The target was a DUF5640 domain-containing protein from Sphingobacterium cellulitidis, possibly a single domain of it. Its binding site was a largely hydrophobic patch of strands, bordered by loops and a few charged residues. The binder was a nanobody, numbered here sequentially rather than by an antibody scheme.

Target sequence: MLAIEKRVKLLTKKLVIATIAVLSFTSCSEEEPIVKSEYIVGRWVLADGKSVPALNLHENNTYEFEISSNADKNVKGNYTYSKYVLTLKNLFDIVYVVTFKNDNEIVLDEISNTAAPDVLHLVRD

Starting nanobody: QVQLVESGGGLVQAEGSLRLSCLVSGDIFFIYSMGWYRQAPGKQREFVARITRDGSIEYADSVRGRFTISKDNSKKTLYLQMGSLQPEDTAVYYCRLKIFIVYWGQGTQVTVSS

A model of the two together, with the target as the first chain:
């Protein structure tokens, strides 16, 4: 009687472990922490390892452009973003098409200057 | 703020040469791209030459082989060496600096007489 009870407990433990593992595999994709995909808001720097210049895009549709470490020299303005089109409003508006390589890397293709458009590679900081 | 101050324009005879300069003033530690554009009366502003942060250089076909863009980072100055000038090169030449937003200079007049 006691040997049978030990075997039943061991098989029950193995079954529970196998069940937990199967449930963990099947449920992992459903409850992942959600990082906002293709989210333009944040601090963006050039893909060259330098901390400036930086483009800060805020949720209230304002930008702040850091030129130097001196925040008093920052340039501020309004932006629009819709359907991968980013417009930075200033004395001369600049329009980019945004391509997300991943959630932390974007390419800005300038379309407001058709003569010689620039391409910027930015990383989230 | 960033300012661009152009100089070196003037009147020159055909086949002559000029060197344009663009001084960048302000608290800027680097540039992404700088270039020269030109606008003749009644025409749209057109691209002339550009240098990018990675050192790549691009010219408009109409000036390739005659114009040379260069920069001196220590002097914060962009140059355009213009050779073999023709009357069709007559325009106001503008310096352009771009990071995320754009800055333009006031322009310098180049007049090429026949």
């Amino acid at each position: 009687m006691l040997a049978i009870e030990k075997r039943v407990k061991l098989l029950t433990k193995k079954l529970v472990i196998a069940t937990i593992a199967v449930l963990s595999f099947t449920s992992c994709s459903e409850e992942e922490p959600i990082v906002k995909s293709e989210y333009i808001v944040g601090r963006w720097v050039l893909a060259d390892g330098k901390s400036v210049p930086a483009l800060n895009l805020h949720e209230n549709n304002t930008y702040e452009f850091e030129i130097s470490s001196n925040a008093d020299k920052n340039v501020k303005g309004n932006y629009t973003y819709s359907k991968y089109v980013l417009t930075l409003k200033n004395l001369f508006d600049i329009v980019y098409v945004v391509t997300f390589k991943n959630d932390n890397e974007i390419v800005l293709d300038e379309i407001s200057n058709t003569a010689a458009p620039d391409v910027l590679h930015l990383v989230r900081d | 703020q960033v300012q661009l101050v152009e100089s070196g324009g003037g009147l020159v005879q055909a086949e002559g040469s000029l060197r344009l300069s663009c001084l960048v003033s302000g608290d800027i530690f680097f540039i992404y791209s700088m270039g020269w554009y030109r606008q003749a009366p009644g025409k749209q502003r057109e691209f002339v030459a550009r240098i990018t942060r990675d050192g790549s250089i691009e010219y408009a076909d109409s000036v390739r082989g005659r114009f040379t863009i260069s920069k001196d980072n220590s002097k914060k100055t962009l140059y355009l060496q213009m050779g073999s000038l023709q009357p069709e090169d007559t325009a106001v030449y503008y310096c352009r600096l771009k990071i995320f937003i754009v800055y333009w200079g006031q322009g310098t007049q180049v007049t090429v007489s026949s």

All structures and effects on binding were computed rather than measured, and may be mistaken.

At the start, the nanobody's CDR3 laid Ile99, Phe100, Ile101 and Val102 across the patch, which included target Leu55, Tyr63, Phe65, Leu88, Phe92, Leu120 and Leu122. Its Arg96 and Lys98 formed salt bridges with target Glu110 and Asp118. CDR1 reached target Ile67, while the binder's Tyr37, Phe47 and Arg50 met the target loop around Asn113 and Ala116. Each variant was built on the running best and compared with it.

## Variant 1

Phe30→Leu/Phe100→Val was predicted to weaken binding greatly, and no reliable complex emerged. Binder Phe30 had made no lasting contact, whereas Phe100 had sat among target Pro53, Ala54, Leu55, Phe65, Leu120 and Leu122. Valine was probably too small to fill that hydrophobic pocket, although the two substitutions were not separated.

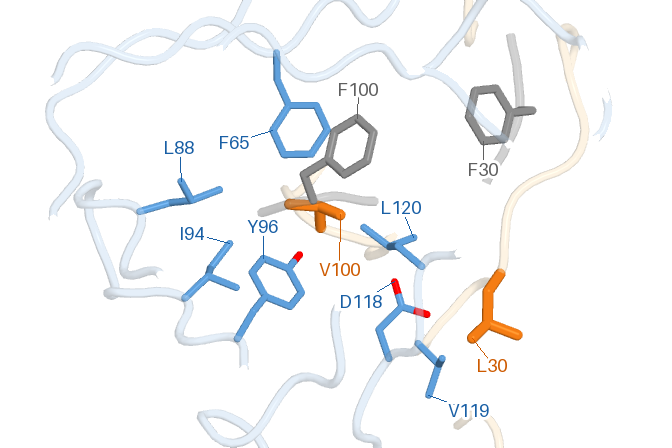
Phe30→Leu/Phe100→Val near target Phe65, Tyr96 and Leu120, with old side chains in gray, new ones in orange and target residues in blue. Only one of the repeated predictions is pictured each time, with dashes for its possible hydrogen bonds; the text follows the consensus of the predictions, so the two can differ.

## Variant 2

With Ile99→Trp/Tyr103→Lys, predicted binding was sharply reduced and the pose became uncertain. In CDR3, Ile99 had rested against target Phe65, and Tyr103 had grazed target Ile67 and Val75. Tryptophan may have crowded the first spot, while lysine brought a charge near nonpolar surface at the second.

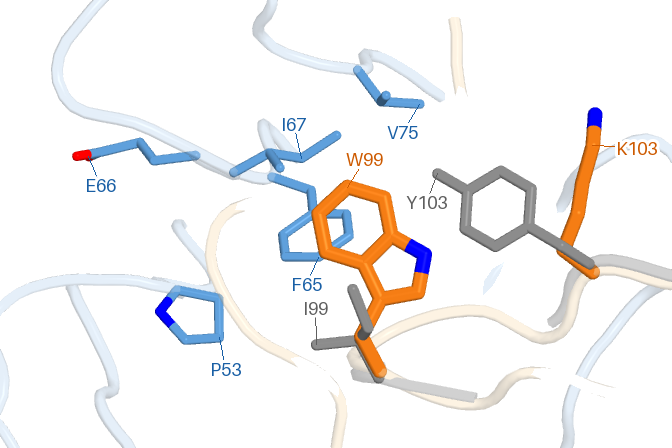
Ile99→Trp/Tyr103→Lys overlaid on the earlier pose, with target Phe65, Ile67 and Val75.

## Variant 3

Lys98→Tyr/Phe100→Met was computed to be highly unfavorable, leaving no dependable pose. Tyrosine could not reproduce the salt bridges from binder Lys98 to target Glu110 and Asp118. Methionine kept position 100 hydrophobic but lacked the rigid ring that had filled the pocket. Either substitution could have been responsible.

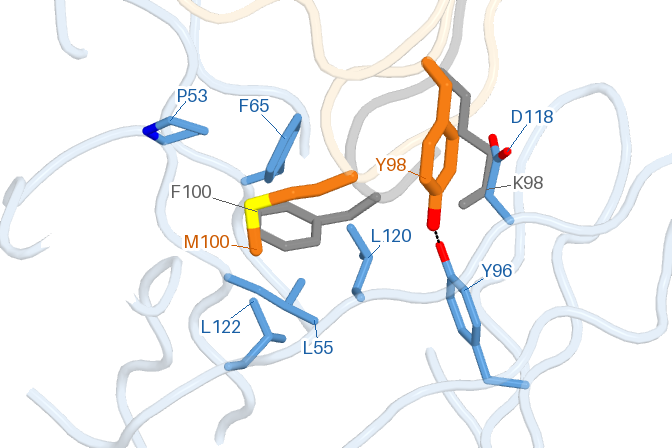
Lys98→Tyr/Phe100→Met beside target Leu55, Phe65, Tyr96 and Asp118.

## Variant 4

After Ile99→Trp/Ile101→Leu, the modelled interaction got much weaker, with no settled placement for the binder. Its Ile101 had fitted against target Tyr63, Phe65 and Leu88, where leucine's different branching might have mattered. Trp99 had now appeared in two poor variants, suggesting too much bulk beside target Phe65.

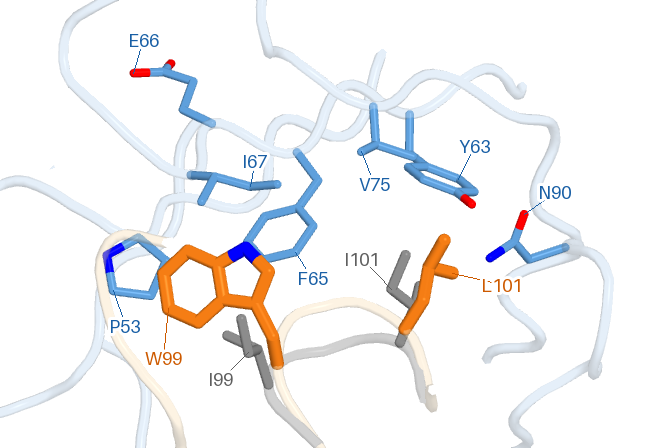
Ile99→Trp/Ile101→Leu overlaid on the earlier pose, with target Tyr63, Phe65 and Ile67.

## Variant 5

Ile28→Leu/Ile31→Ser improved predicted binding, and this variant became the running best. In CDR1, Leu28 kept the contact with target Ile67, and Ser31 brushed target Pro53 where isoleucine had made no lasting contact. Binder Phe100 gained target Leu46, but Tyr32 lost its contacts with target Leu46, Asp118 and the Val119 backbone. These mixed changes did not clearly explain the gain.

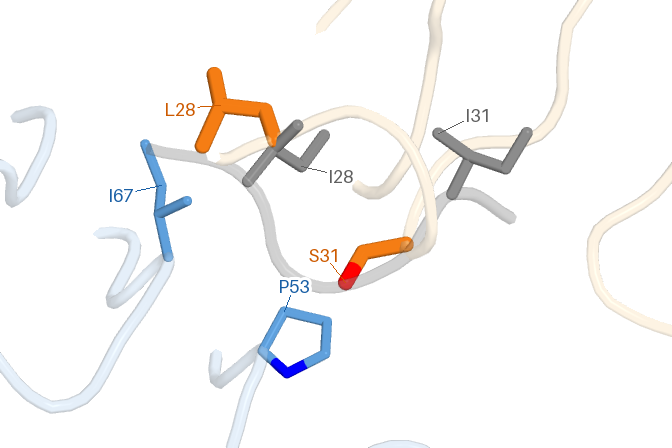
Ile28→Leu/Ile31→Ser with target Pro53 and Ile67.

## Variant 6

Arg53→Val/Ile99→Tyr was predicted to be severely damaging, and the complex could not be placed reliably. In CDR2, Arg53 had lain against target Leu46 and paired with target Asp48, a salt bridge that valine could not make. Binder Tyr99 put another large ring where isoleucine had met target Pro53 and Phe65, possibly crowding them.

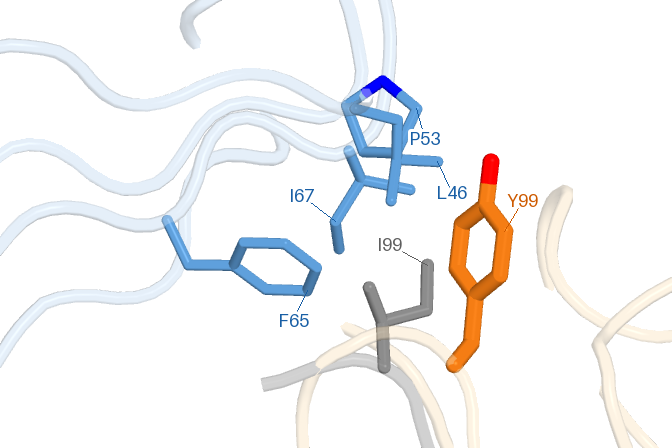
Ile99→Tyr among target Leu46, Pro53, Phe65 and Ile67.

## Variant 7

For Lys98→Glu/Ile99→Arg, predicted binding fell steeply and no trustworthy pose remained. Binder Lys98 had touched target Glu110 and paired with Asp118, so glutamate would probably have been repelled there. Arginine at binder position 99 would also have placed a charge against nonpolar target Pro53 and Phe65.

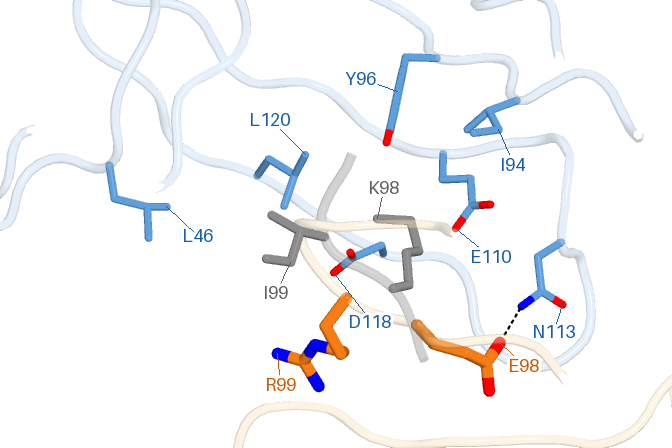
Lys98→Glu/Ile99→Arg near target Leu46, Tyr96, Glu110 and Asp118.

## Variant 8

Met34→Ile/Lys98→Val was predicted to strengthen binding, and both substitutions were carried forward. Binder position 34 stayed clear of the target. Val98 only skimmed target Ile94, Tyr96 and Asp118, giving up lysine's hydrogen bond and salt bridge, and binder Phe100 lost target Leu46.

Fewer contacts thus accompanied a better prediction. Burying a charge costs favorable interactions with water, which the lysine may not have repaid. Ile34 might also have helped within the nanobody.

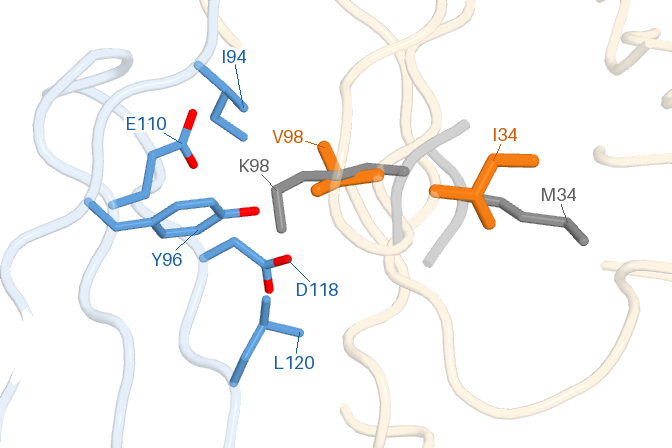
Met34→Ile/Lys98→Val with target Ile94, Tyr96, Glu110 and Asp118.

## Variant 9

Leu28→Gln/Val102→Trp made the modelled interaction far weaker and its geometry uncertain. Binder Leu28 had touched target Ile67, and Val102 had nestled against target Phe92 and Ile94. Tryptophan may have been too large for valine's place, but its effect was not isolated from that of glutamine.

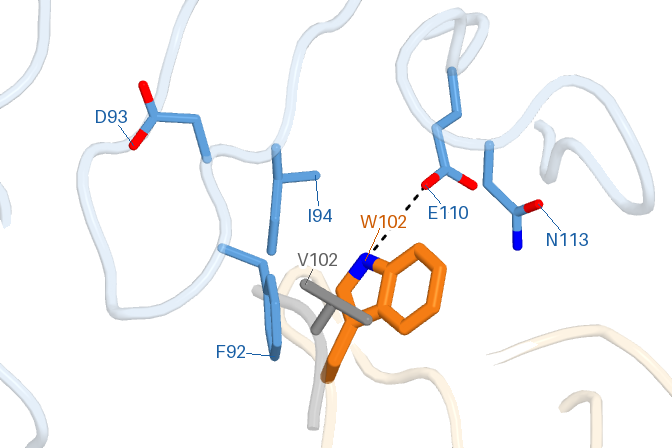
Val102→Trp beside target Phe92, Ile94 and Glu110.

## Variant 10

Ser31→Asn/Ser33→Tyr was computed to be strongly unfavorable. In CDR1, Asn31 lost serine's light contact with target Leu46 and Asp48. Binder Tyr33 pressed against target Asp118 and Val119 and hydrogen-bonded to the latter's backbone, while binder Tyr32 and Phe100 regained target Leu46. The added contacts did not explain the decline, though a ring beside the aspartate may have displaced water from its charge.

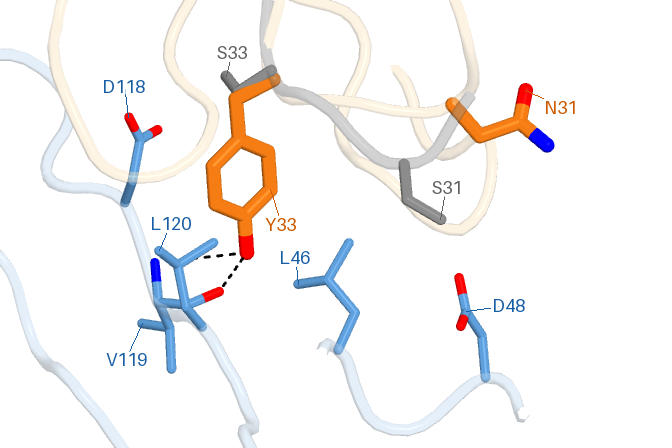
Ser31→Asn/Ser33→Tyr near target Leu46, Asp48, Asp118 and Val119.

## Variant 11

With Phe100→Met/Val102→Ser, predicted binding was heavily reduced. The pose shifted, and binder Met100 reached target Val45 and Leu46 but lost Leu55 and the backbone hydrogen bond to Tyr96. Binder Ser102 hydrogen-bonded to target Asp118 instead of covering Phe92 and Ile94, and framework Tyr37 let go of target Asn113. The original hydrophobic pair had probably helped hold CDR3 in position.

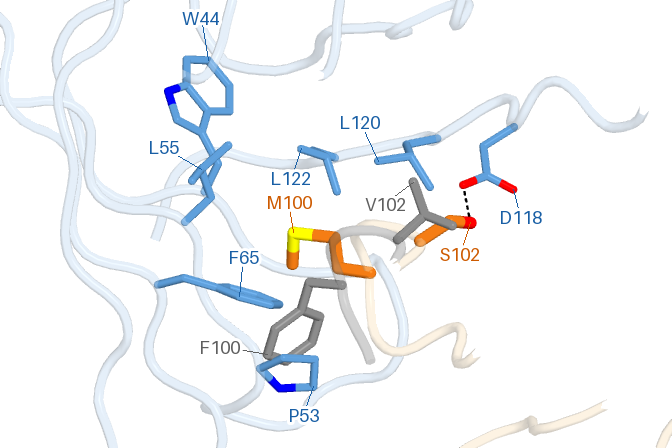
Phe100→Met/Val102→Ser with target Leu55, Phe65 and Asp118, the old binder overlaid on the new pose.

## Variant 12

Val98→Lys/Ile101→Val was predicted to weaken binding substantially. The binder's restored Lys98 hydrogen-bonded to target Tyr96 and formed salt bridges with Glu110 and Asp118. The shorter Val101 kept target Tyr63 and Leu88 but no longer reached Phe65. The charge pairs evidently did not rescue the variant, and both lysine burial and looser hydrophobic packing may have cost it.

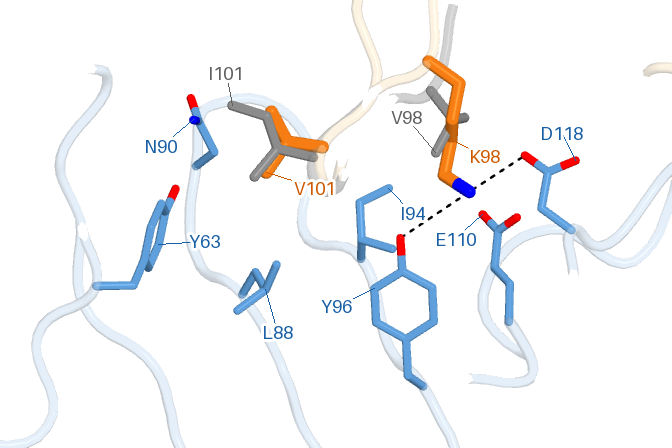
Val98→Lys/Ile101→Val with target Tyr63, Leu88, Glu110 and Asp118.

## Variant 13

Arg50→Ile/Phe100→Trp was predicted to be very damaging and gave no credible pose. In CDR2, Arg50 had hydrogen-bonded to the backbone of target Ala116 and Pro117, which an isoleucine side chain could not do. Tryptophan may also have overfilled the pocket that had held binder Phe100.

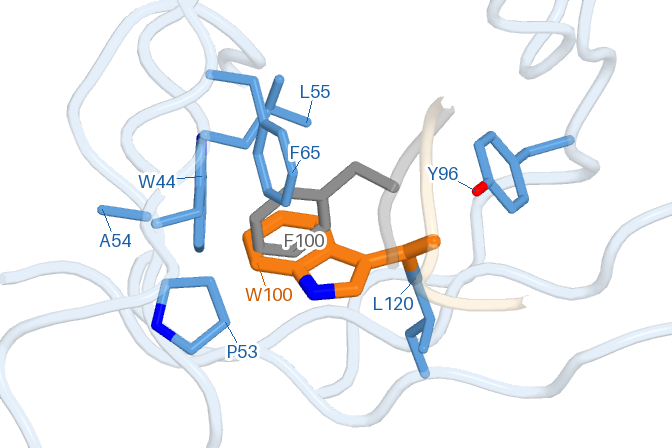
Phe100→Trp among target Pro53, Leu55, Phe65 and Leu120.

## Variant 14

The modelled interaction got considerably weaker with Ser33→His/Tyr103→Val. Binder His33 hydrogen-bonded to target Asp118, but Val103 lost tyrosine's glancing contacts with target Phe65, Ile67 and Val75. Binder Arg50 also stopped resting against target Ala116, although other polar contacts appeared. Bulk at position 33 or lost cover at 103 could have outweighed the new bonds.

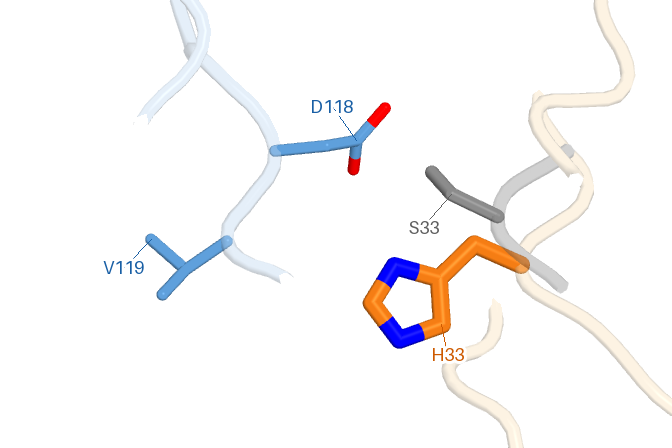
Ser33→His beside target Asp118 and Val119.

## Variant 15

Leu28→Gln/Tyr32→Gly was computed to be favorable and gave the new running best. Binder Gln28 still lay against target Ile67, and neither tyrosine nor glycine at position 32 made a lasting contact. Binder Ser31 settled against target Pro53, perhaps because glycine let CDR1 bend more freely. Since Gln28 was compatible with a gain here, Trp102 became the likelier cause of variant 9's decline.

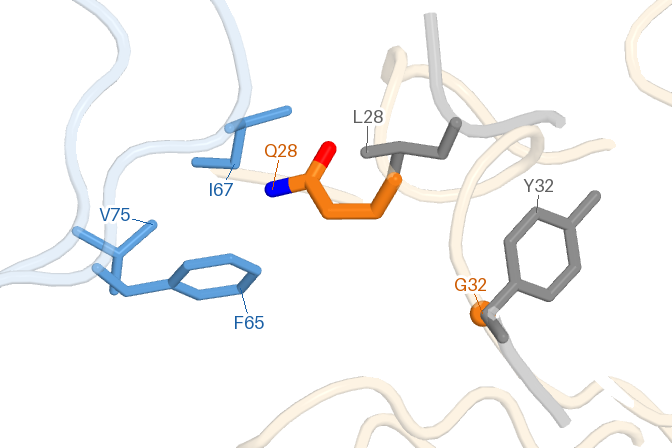
Leu28→Gln/Tyr32→Gly near target Phe65, Ile67 and Val75.

## Variant 16

Arg96→Ser/Val102→Leu greatly reduced predicted binding, leaving the pose unresolved. Serine removed binder Arg96's salt bridge with target Glu110 and its contact with Asn113. Leucine at binder position 102 may also have fitted target Phe92 and Ile94 less well than compact valine.

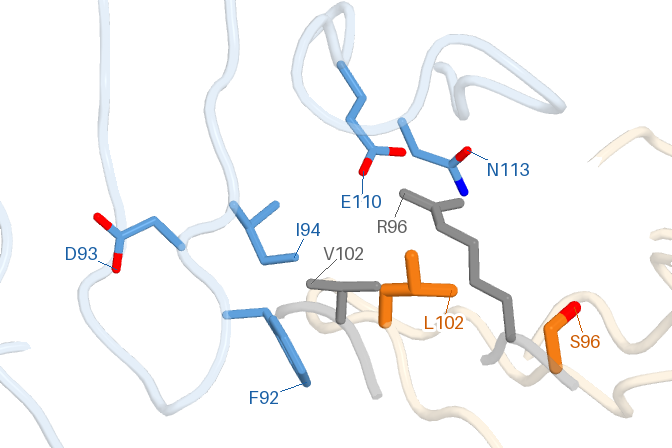
Arg96→Ser/Val102→Leu with target Phe92, Ile94, Glu110 and Asn113.

## Variant 17

Ser33→Leu/Tyr103→Met was predicted to weaken binding. Binder Leu33 placed a nonpolar side chain against charged target Asp118, which serine had only grazed. Binder Met103 lost tyrosine's light contacts with target Phe65, Val75 and Asn90. The result fitted a preference for a small residue at 33, a ring at 103, or both.

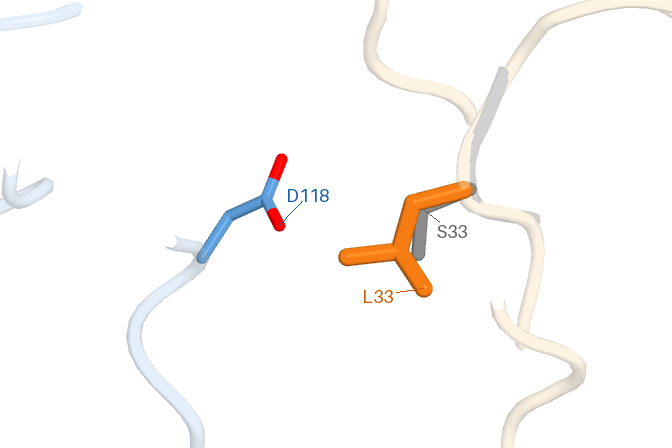
Ser33→Leu next to target Asp118.

## Variant 18

Gln28→Ile/Val98→Lys was computed to be markedly unfavorable. Binder Ile28 kept the contact with target Ile67, and Lys98 again bonded to target Tyr96 and Asp118, while binder Arg53 lost target Leu120. Restoring lysine had now accompanied a large decline twice, with different partners. This suggested that valine suited position 98 better, despite its sparse contacts.

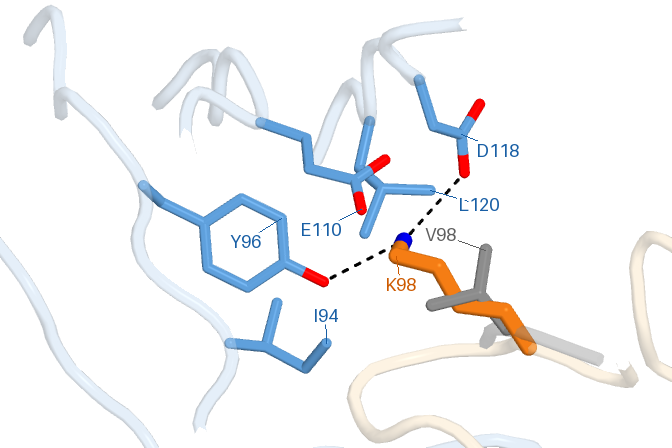
Val98→Lys among target Ile94, Tyr96, Glu110 and Asp118.

## Variant 19

With Gln28→Leu/Ile99→Leu, the modelled interaction got stronger, and both substitutions were kept. Binder Leu28 touched target Phe65 as well as Ile67. Binder Leu99 added target Leu46 and Leu120 to isoleucine's contacts with Pro53 and Phe65.

Nearby, binder Phe100 traded target Pro53 for Leu88 and Tyr96, and Ile101 gained target Val75, while Tyr37 and Arg96 lost packing against target Asn113. The leucines probably covered the hydrophobic patch more fully without the bulk of a ring, though neither could be credited alone.

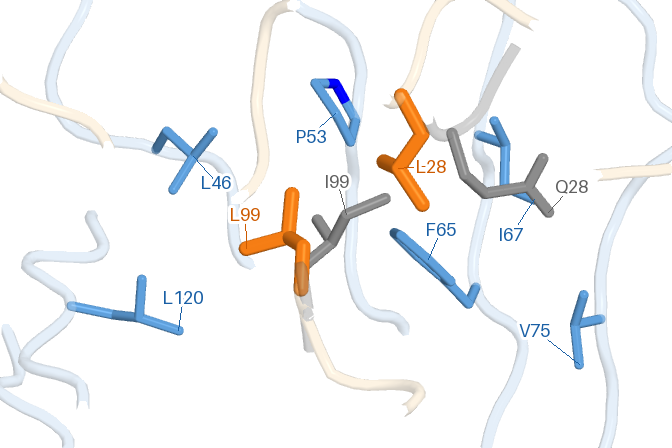
Gln28→Leu/Ile99→Leu with target Leu46, Pro53, Phe65, Ile67 and Leu120.

## The resulting design

Variant 19 was the best overall, with a confidently modelled interface and predicted binding far better than at the start. It carried Ile28→Leu/Ile31→Ser/Tyr32→Gly/Met34→Ile/Lys98→Val/Ile99→Leu.

Final nanobody: QVQLVESGGGLVQAEGSLRLSCLVSGDLFFSGSIGWYRQAPGKQREFVARITRDGSIEYADSVRGRFTISKDNSKKTLYLQMGSLQPEDTAVYYCRLVLFIVYWGQGTQVTVSS

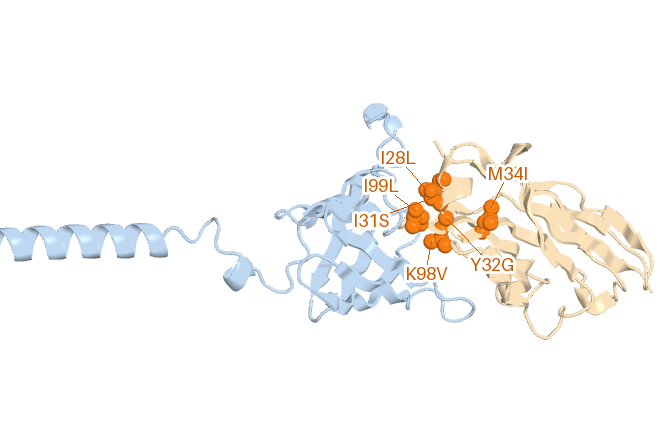
The whole final complex, with the target in pale blue, the binder in pale orange and side chains that differ from the start as orange spheres.

## What the predictions favored

Because substitutions came in pairs, preferences at single positions remained inferences. Above all, the predictions favored a closely fitted hydrophobic CDR3. Binder Leu99 covered target Leu46, Pro53, Phe65 and Leu120, and Phe100 filled the pocket lined by target Leu55, Phe65, Leu88, Tyr96, Leu120 and Leu122. Binder Ile101 met target Tyr63, Phe65 and Val75, while Val102 and framework Trp104 covered target Phe92. Every variant that replaced Phe100, Ile101, Val102 or Tyr103 fared worse in the models.

Around this core, the favored design kept the binder's Arg96 paired with target Glu110, Tyr37 bonded to target Asn113, Phe47 against target Ala115 and Ala116, and Arg50 bonded to that loop's backbone. In CDR1, it had leucine at 28, against target Phe65 and Ile67, and small residues at 31 to 33.

The predictions argued against large rings or a charge at binder position 99, and against bulk at 33 and 102. At 98 they favored small, neutral valine over lysine, even though lysine could pair with the nearby acids. Snug nonpolar packing appeared to matter more to this target than extra salt bridges or hydrogen bonds.